Variants of a minibinder against dihydroneopterin aldolase

The target is dihydroneopterin aldolase from Campylobacterales.

Target sequence: MKIHINDLNFKCIIGILDFERIKKQKVVIDLSFEYEFSKDKFINYAEVSKLLKTTMKKEKFLLLEDAILHIENLLNSTYNISNLYIKISKPNILTNCIVSLSNK

Starting binder sequence: SEAEMYIPGYLIRHTANDDGTITARIYDLEDEGEPARPTRVIVPKAEFGEYLANMVESLGPDAEYDPAAFAALLQ

Predicted starting complex, target first:
Amino acid sequence: MKIHINDLNFKCIIGILDFERIKKQKVVIDLSFEYEFSKDKFINYAEVSKLLKTTMKKEKFLLLEDAILHIENLLNSTYNISNLYIKISKPNILTNCIVSLSNK
Amino acid sequence: SEAEMYIPGYLIRHTANDDGTITARIYDLEDEGEPARPTRVIVPKAEFGEYLANMVESLGPDAEYDPAAFAALLQ
């Protein structure tokens, strides 16, 4: 089974700029992964979404690279999944574009 | 059609798409976060019935939903 979790959005502290360390900004996370649900490792997509939001708010990452690597390790160690894709976007950091980073 | 499930802190609204997938829209009921767009989860319709059964078993009494609405969704 392949699960797509799109447009997970919330505000958190992320980034290295002076104002980013003080003021929450909107982030958008898009992810997908594959897993076999016929095992005792059932994956609740609402719980995955909550885990990501909680982690982002707690860690207050400096770099998007740090956030991507941390979340990739977290999901792979928490769940028996494969082919994990993660994109994290800062839609409001620039007036005329969206800054994003993905692991693939 | 639409099928809703309430779990602690969340409302999840499910709709069937024309392309053979189900979209689950997740509304966080406890976040102070503004009228944010719901997170969209996309699952193949053919596999959703078994996925739903596993979710209901995992959540037990914490899941509030109408089984008839989900049966209609999966037709």
């Amino acid at each position: 089974m392949k699960i797509h979790i799109n447009d997970l959005n919330f505000k958190c502290i992320i980034g290295i700029l002076d104002f980013e360390r003080i003021k929450k900004q909107k982030v958008v996370i898009d992810l997908s992964f594959e897993y076999e649900f016929s095992k005792d490792k059932f994956i609740n997509y609402a719980e995955v979404s909550k885990l990501l939001k909680t982690t982002m708010k707690k860690e207050k990452f400096l770099l998007l690279e740090d956030a991507i690597l941390h979340i990739e390790n977290l999901l792979n160690s928490t769940y028996n999944i494969s082919n994990l894709y993660i994109k994290i976007s800062k839609p409001n950091i620039l007036t005329n574009c969206i800054v994003s980073l993905s692991n693939k | 059609s639409e099928a809703e499930m309430y779990i602690p802190g969340y409302l999840i609204r499910h709709t069937a798409n024309d392309d053979g997938t189900i979209t689950a829209r997740i509304y966080d009921l406890e976040d102070e976060g503004e009228p944010a767009r719901p997170t969209r989860v996309i699952v193949p319709k053919a596999e959703f019935g078994e996925y739903l059964a596993n979710m209901v078993e995992s959540l037990g009494p914490d899941a509030e939903y109408d089984p008839a609405a989900f049966a209609a969704l999966l037709q």

All structures and outcomes described here are computed predictions, and none has been measured.

(1) If the binder is given E32P, Y51F and L59P, it will likely bind the target far worse than the starting design does. Binder Tyr51, on helix 1, lies among target Met1, Ile3, Tyr35, Phe42 and Tyr45 and hydrogen bonds to the backbone of Ile43 and Tyr45. Binder Leu59 only grazes target Asn44, and Glu32, in a binder loop, has no lasting partner. The mutant cannot be placed reliably on the target. Phenylalanine lacks the hydrogen-bonding hydroxyl and proline may disturb the helix, but these effects cannot be separated. The starting sequence remains the working design.

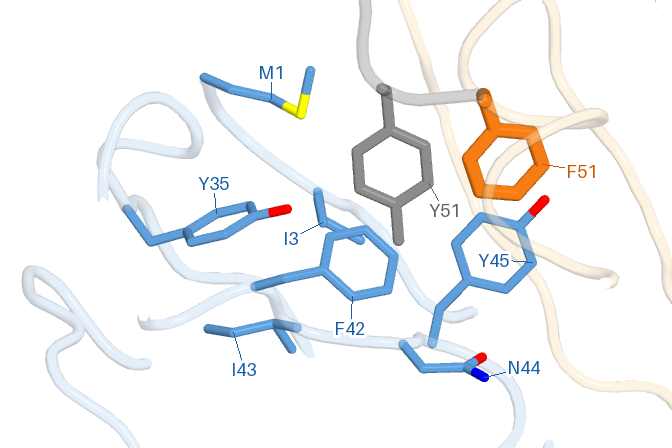
Y51F, with the mutant laid onto the earlier design's pose, showing the old side chain in gray, the new one in orange and target Met1, Ile3, Tyr35, Phe42, Ile43, Asn44 and Tyr45 in blue. The close-ups each come from a single predicted structure, whose polar contacts are dashed; a bond that most other predictions lack is treated as absent in the text.

(2) The combination of R40T, E50V and L59N is a large predicted loss for binding. In the working design, Arg40 on strand 4 pairs through its backbone with target Asn6, Glu50 rests against target Phe37, and Leu59 is at the fringe of the interface. No dependable complex emerges for the mutant. Valine and asparagine are both poor helix formers and may weaken helix 1, although the contacts do not single out a cause. All three changes are dropped.

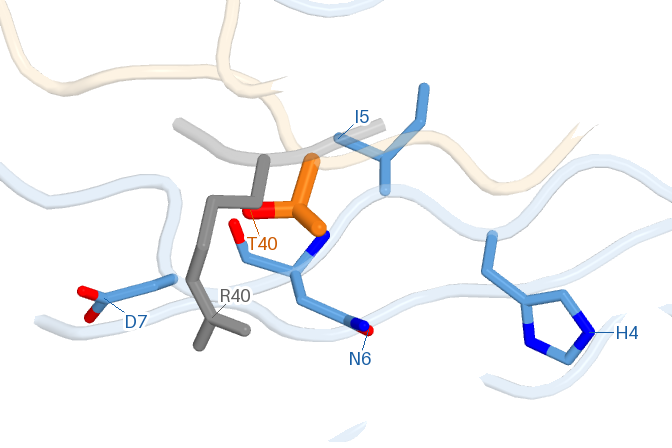
R40T, superimposed on the earlier design's pose, beside target His4, Ile5, Asn6 and Asp7.

(3) The binder bearing Y10F is predicted to stick to the target better than the working design. On binder strand 2, Tyr10 touches target Lys50, whereas Phe10 also meets Ala46 in the same target helix. Salt bridges appear between binder Asp28 and target Lys50 and between binder Glu34 and target Lys57. A ring without a hydroxyl probably suits the nonpolar surface formed by an alanine methyl group and the hydrocarbon stem of a lysine. Y10F is carried forward.

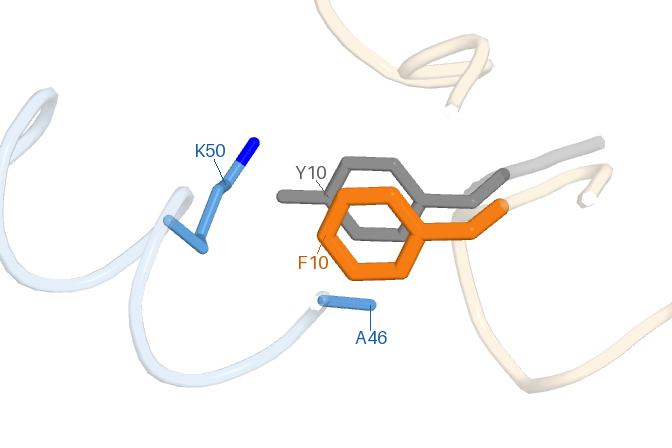
Y10F with target Ala46 and Lys50.

(4) Given I26L, the binder will likely bind far better than the working design. Ile26, on binder strand 3, contacts target Tyr45 and Ala46, while Leu26 keeps only Tyr45, and binder Ile42 no longer rests on target His4. These contacts do not explain the gain. One possibility is that leucine, which branches farther from the backbone, fits more comfortably beside the target's tyrosine ring. I26L joins the working design.

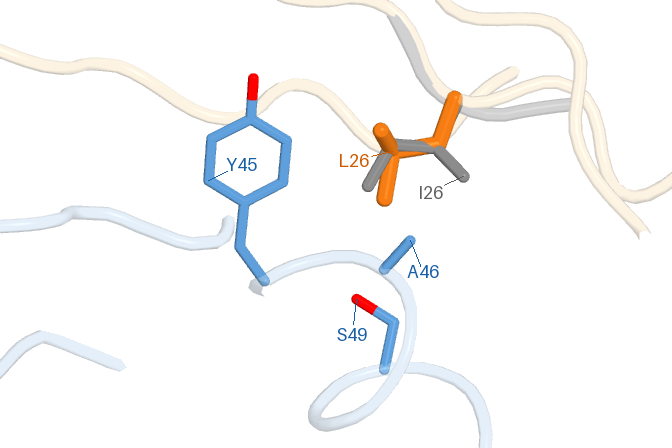
I26L with target Tyr45, Ala46 and Ser49.

(5) G33D is predicted to be roughly binding-neutral. Gly33 lies in a binder loop and makes no persistent contact, whereas Asp33 forms salt bridges with target Lys24 and Lys57. Binder Ile42 also regains its packing against target His4. Exposed ion pairs often repay little more than the cost of displacing water and ordering flexible side chains, which may be the case here. The working design keeps Gly33.

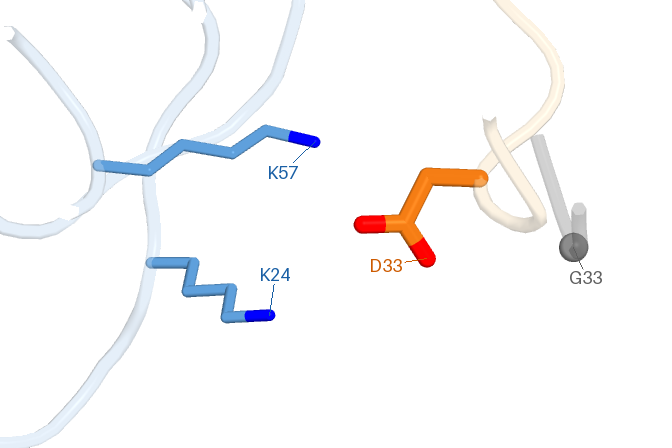
G33D with target Lys24 and Lys57.

(6) The binder bearing L26Y, N54Y and S58Y is expected to hold the target far more weakly than the working design. Before the changes, binder Leu26 sits against target Tyr45, and Asn54 and Ser58, a turn apart on binder helix 1, both touch target Phe42. Afterwards the binding arrangement is uncertain. The added rings may overcrowd the surface around these target aromatics, but this mutant alone cannot apportion the damage. None of the changes is kept.

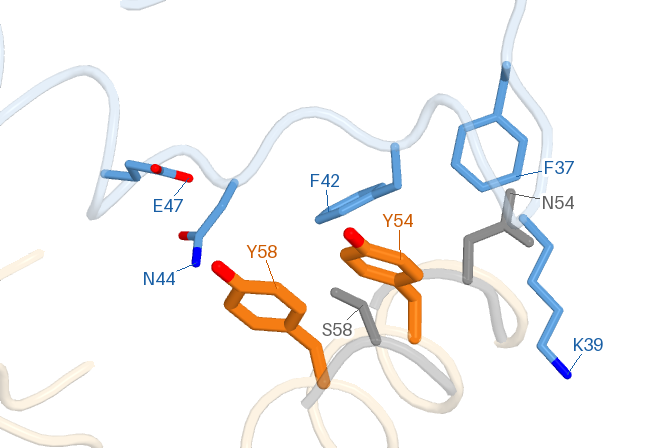
N54Y and S58Y with target Phe37, Lys39, Phe42, Asn44 and Glu47.

(7) Together, E34P, I42T and N54A are about neutral for modelled binding. Proline at binder loop position 34 gives up the glutamate's contact with target Lys11. Binder Thr42 retains the backbone hydrogen bond to target His4, and binder Ala54 keeps the contact with target Phe42 while adding Phe37. Either these side chains matter little or small gains and losses cancel. The working design is unchanged.

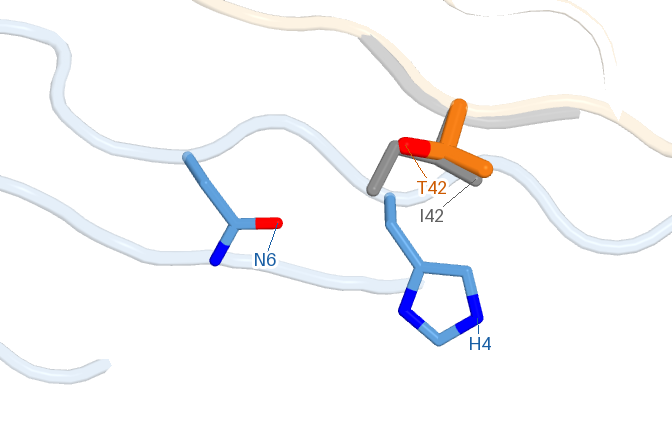
I42T, as part of the triple mutant, with target His4 and Asn6.

(8) If the binder receives I42T alone, it will likely bind much as the working design does. Isoleucine and threonine at this position on strand 4 make the same backbone hydrogen bond to target His4. Both are beta-branched and favor an extended chain, so preserving the strand pairing seems to matter more here than having a hydrophobic side chain. Ile42 stays in the binder.

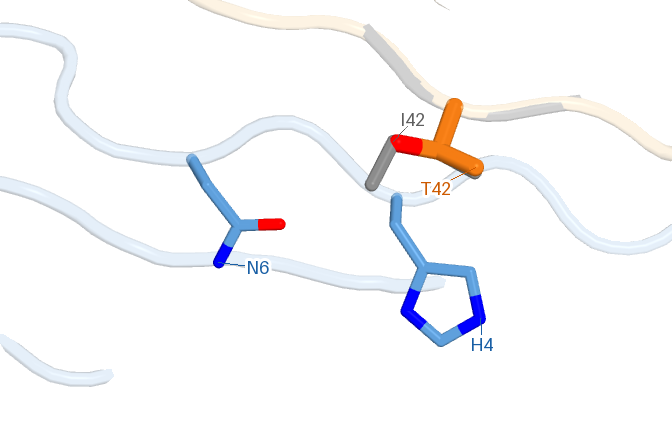
I42T as a single change, with target His4 and Asn6.

(9) The binder bearing only L26Y is predicted to adhere far worse than the working design. Binder Leu26 fits against target Tyr45, but with tyrosine in its place no trustworthy bound structure is obtained. This change is therefore sufficient for a loss like that of mutant 6, although that does not show the other two tyrosines to be harmless. Taken with the preference for leucine over isoleucine, the result suggests a confined site that is sensitive to both size and shape. The binder retains Leu26.

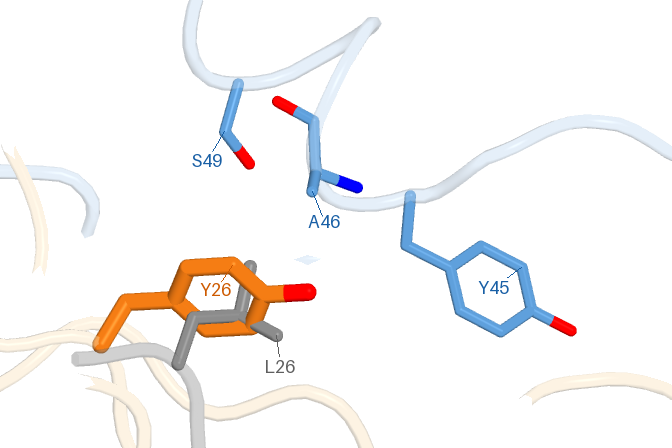
L26Y with target Tyr45, Ala46 and Ser49.

(10) With T39Y, V43Y and E50L, the binder will likely bind the target far worse. In the working design, Thr39 contacts target Leu8, Val43 contacts target Met1 and Ile3, and Glu50 lies on target Phe37. The mutant has no well-defined position on the target. Binder positions 39 and 43 share a face of strand 4, where bulky rings could push the paired strands apart, but no change is tested separately. The set is discarded.

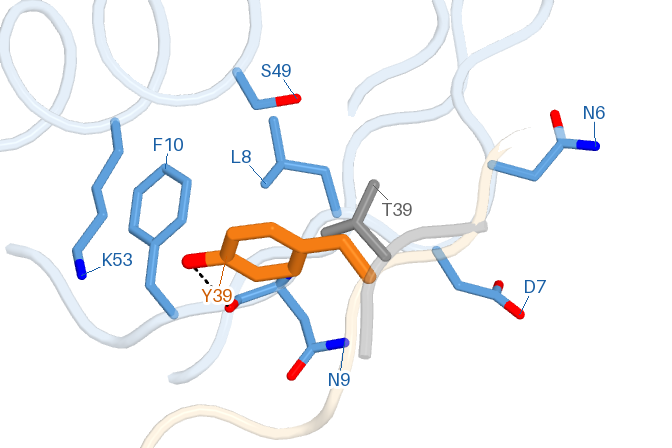
T39Y with target Asn6, Asp7, Leu8, Asn9, Phe10, Ser49 and Lys53.

(11) Y51R is a large loss for predicted binding. Tyr51 of the working design is surrounded by target Met1, Tyr35, Phe37, Phe42 and Tyr45 and hydrogen bonds to the target backbone at Ile43 and Tyr45. The arginine mutant yields no credible complex. A flexible, charged side chain is presumably a poor substitute in a largely aromatic pocket, where tyrosine offers both a flat ring and a polar tip. The binder keeps Tyr51.

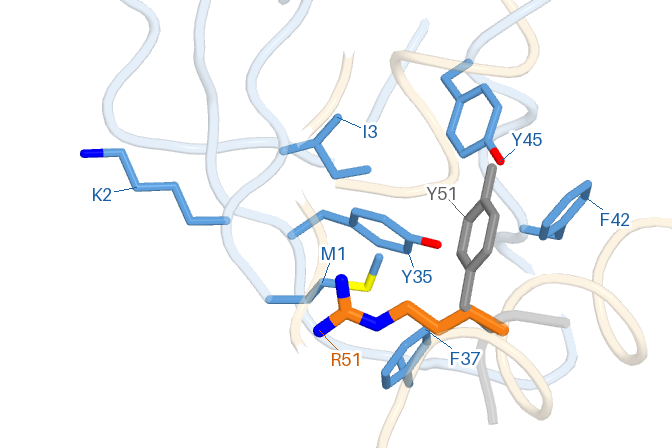
Y51R, overlaid on the earlier design's pose, with target Met1, Lys2, Ile3, Tyr35, Phe37, Phe42 and Tyr45.

(12) The binder bearing E30D, G33D and V43L is computed to stick better than the working design. Binder Leu43 keeps the valine's contacts with target Met1 and Ile3 and also reaches Tyr45. In the binder loop, Asp33 gains a salt bridge to target Lys57, while the shorter Asp30 loses the bridge to target Lys50 and merely brushes it. Elsewhere, binder Thr39 now touches target Asp7 and hydrogen bonds to its backbone, and binder Ile42 settles against target His4. Binder Asn54 loses contact with target Phe42, as does binder Met55 with target Tyr45. Since G33D alone was neutral, fuller packing by leucine is a plausible source of the gain, but no mutant isolates it. All three changes are carried forward.

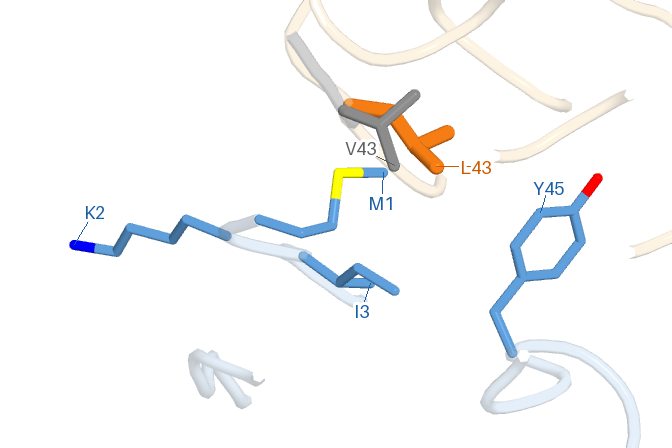
V43L with target Met1, Lys2, Ile3 and Tyr45.

(13) If the binder is given R37K, it will likely bind about as well as before. Like the arginine in this binder loop, Lys37 lies against target Asp7, forms a salt bridge with it and makes a backbone hydrogen bond to target Asn9. The close approach to the like charge of target Lys26 disappears, without evident benefit. Either cation appears to serve, and the working design keeps Arg37.

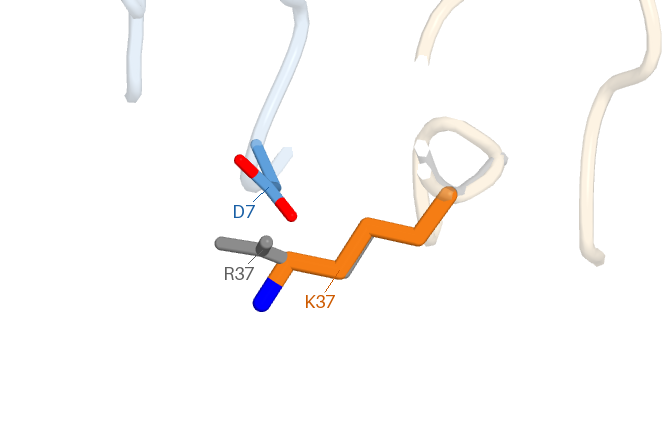
R37K with target Asp7.

(14) The combination of I42H, M55F and L59F is a predicted loss for binding. Binder His42 preserves both the backbone bond and the packing with target His4. On binder helix 1, Phe55 extends beyond the methionine's partner, target Phe42, to Asn44, Tyr45 and Ala46, while position 59 shifts from target Phe42 to Asn44. Binder Asn54 regains target Phe42, but binder Asp33 trades its bridge to target Lys57 for contact with Lys11. Target Met1 also loses its packing with binder Leu43 and its backbone hydrogen bond with binder Glu47. The larger rings may gain local contacts by unsettling the fit elsewhere, though no single change can be blamed. None is adopted.

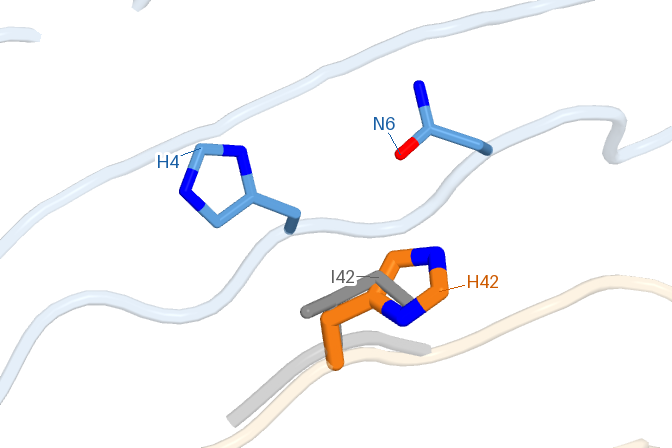
I42H with target His4 and Asn6.

(15) The binder bearing D33M is expected to stick less well than the working design. Binder Asp33 pairs with target Lys57, whereas Met33 finds no regular partner. Binder Glu47 loses its hydrogen bond to target Met1, and binder Tyr51 loses contact with target Tyr35 and Phe37. In return, binder Asp30 bridges to target Lys50, and binder Asn54 and Met55 recover target Phe42 and Tyr45, respectively. Because glycine did as well as aspartate in mutant 5, the missing bridge is probably not the whole explanation, and an exposed hydrophobic side chain may carry its own cost. The binder retains Asp33.

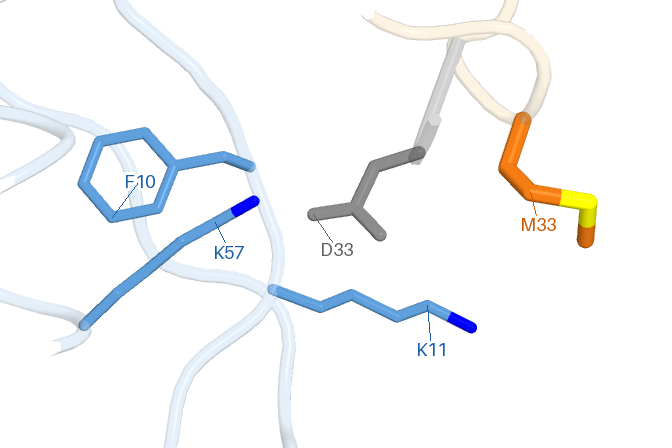
D33M with target Phe10, Lys11 and Lys57.

(16) Given M55I, the binder will likely bind far worse than the working design. Both side chains contact target Phe42, which binder Asn54 now touches as well. However, binder Thr39 loses its hydrogen bond to target Asp7, and binder Glu47 loses both its hydrogen bond to target Met1 and its packing with Phe37. The local contacts do not account for so large an effect. A rigid, beta-branched residue may seat helix 1 differently from the pliable methionine. The change is not kept.

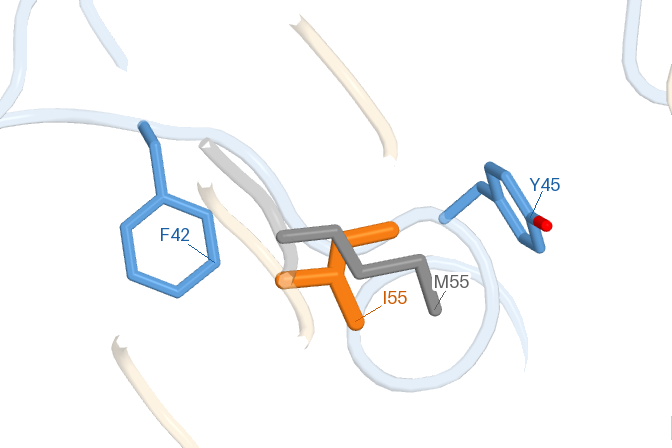
M55I with target Phe42 and Tyr45.

The best design overall is mutant 12, which carries Y10F, I26L, E30D, G33D and V43L. Its interface is modelled with confidence, and it is predicted to bind far better than the starting design.

Final binder sequence: SEAEMYIPGFLIRHTANDDGTITARLYDLDDEDEPARPTRVILPKAEFGEYLANMVESLGPDAEYDPAAFAALLQ

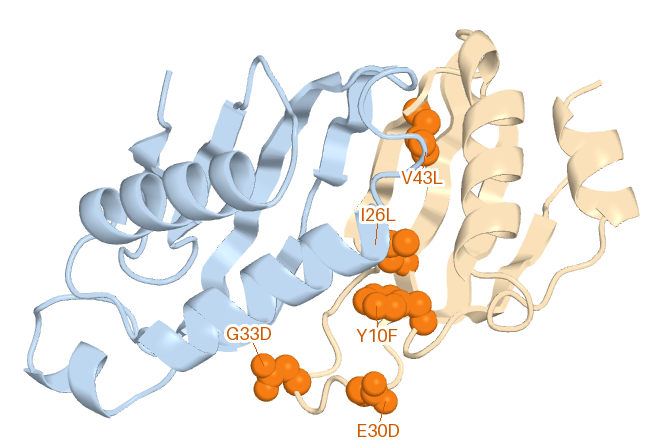
The whole final complex, with the target in pale blue, the binder in pale orange and the side chains that differ from the start as orange spheres.

The predictions favor a binder that pairs a strand with the target backbone at His4 and Asn6 and fits nonpolar side chains closely around target Tyr45. Binder Ile12, Ala24, Leu26, Val41 and Leu43 surround that ring, and binder His14 hydrogen bonds to it. Single changes in the binder support phenylalanine over tyrosine at position 10, leucine at 26, tyrosine at 51 for the aromatic pocket, and a flexible methionine at 55 against target Phe42. Leucine at 43 is favored only as part of a combination.

At the rim, the favored design sets acidic Asp28, Asp31 and Asp33 against the target's patch of Lys50, Lys53 and Lys57, although an extra salt bridge need not improve predicted binding. Binder position 37 accepts arginine or lysine opposite target Asp7, and position 42 accepts isoleucine or threonine. The predictions argue against giving the binder tyrosine at 26, arginine at 51, isoleucine at 55 or methionine at 33. With less certainty about the individual changes, they also disfavor adding several bulky aromatics along strand 4 or helix 1, or placing poor helix formers in that helix.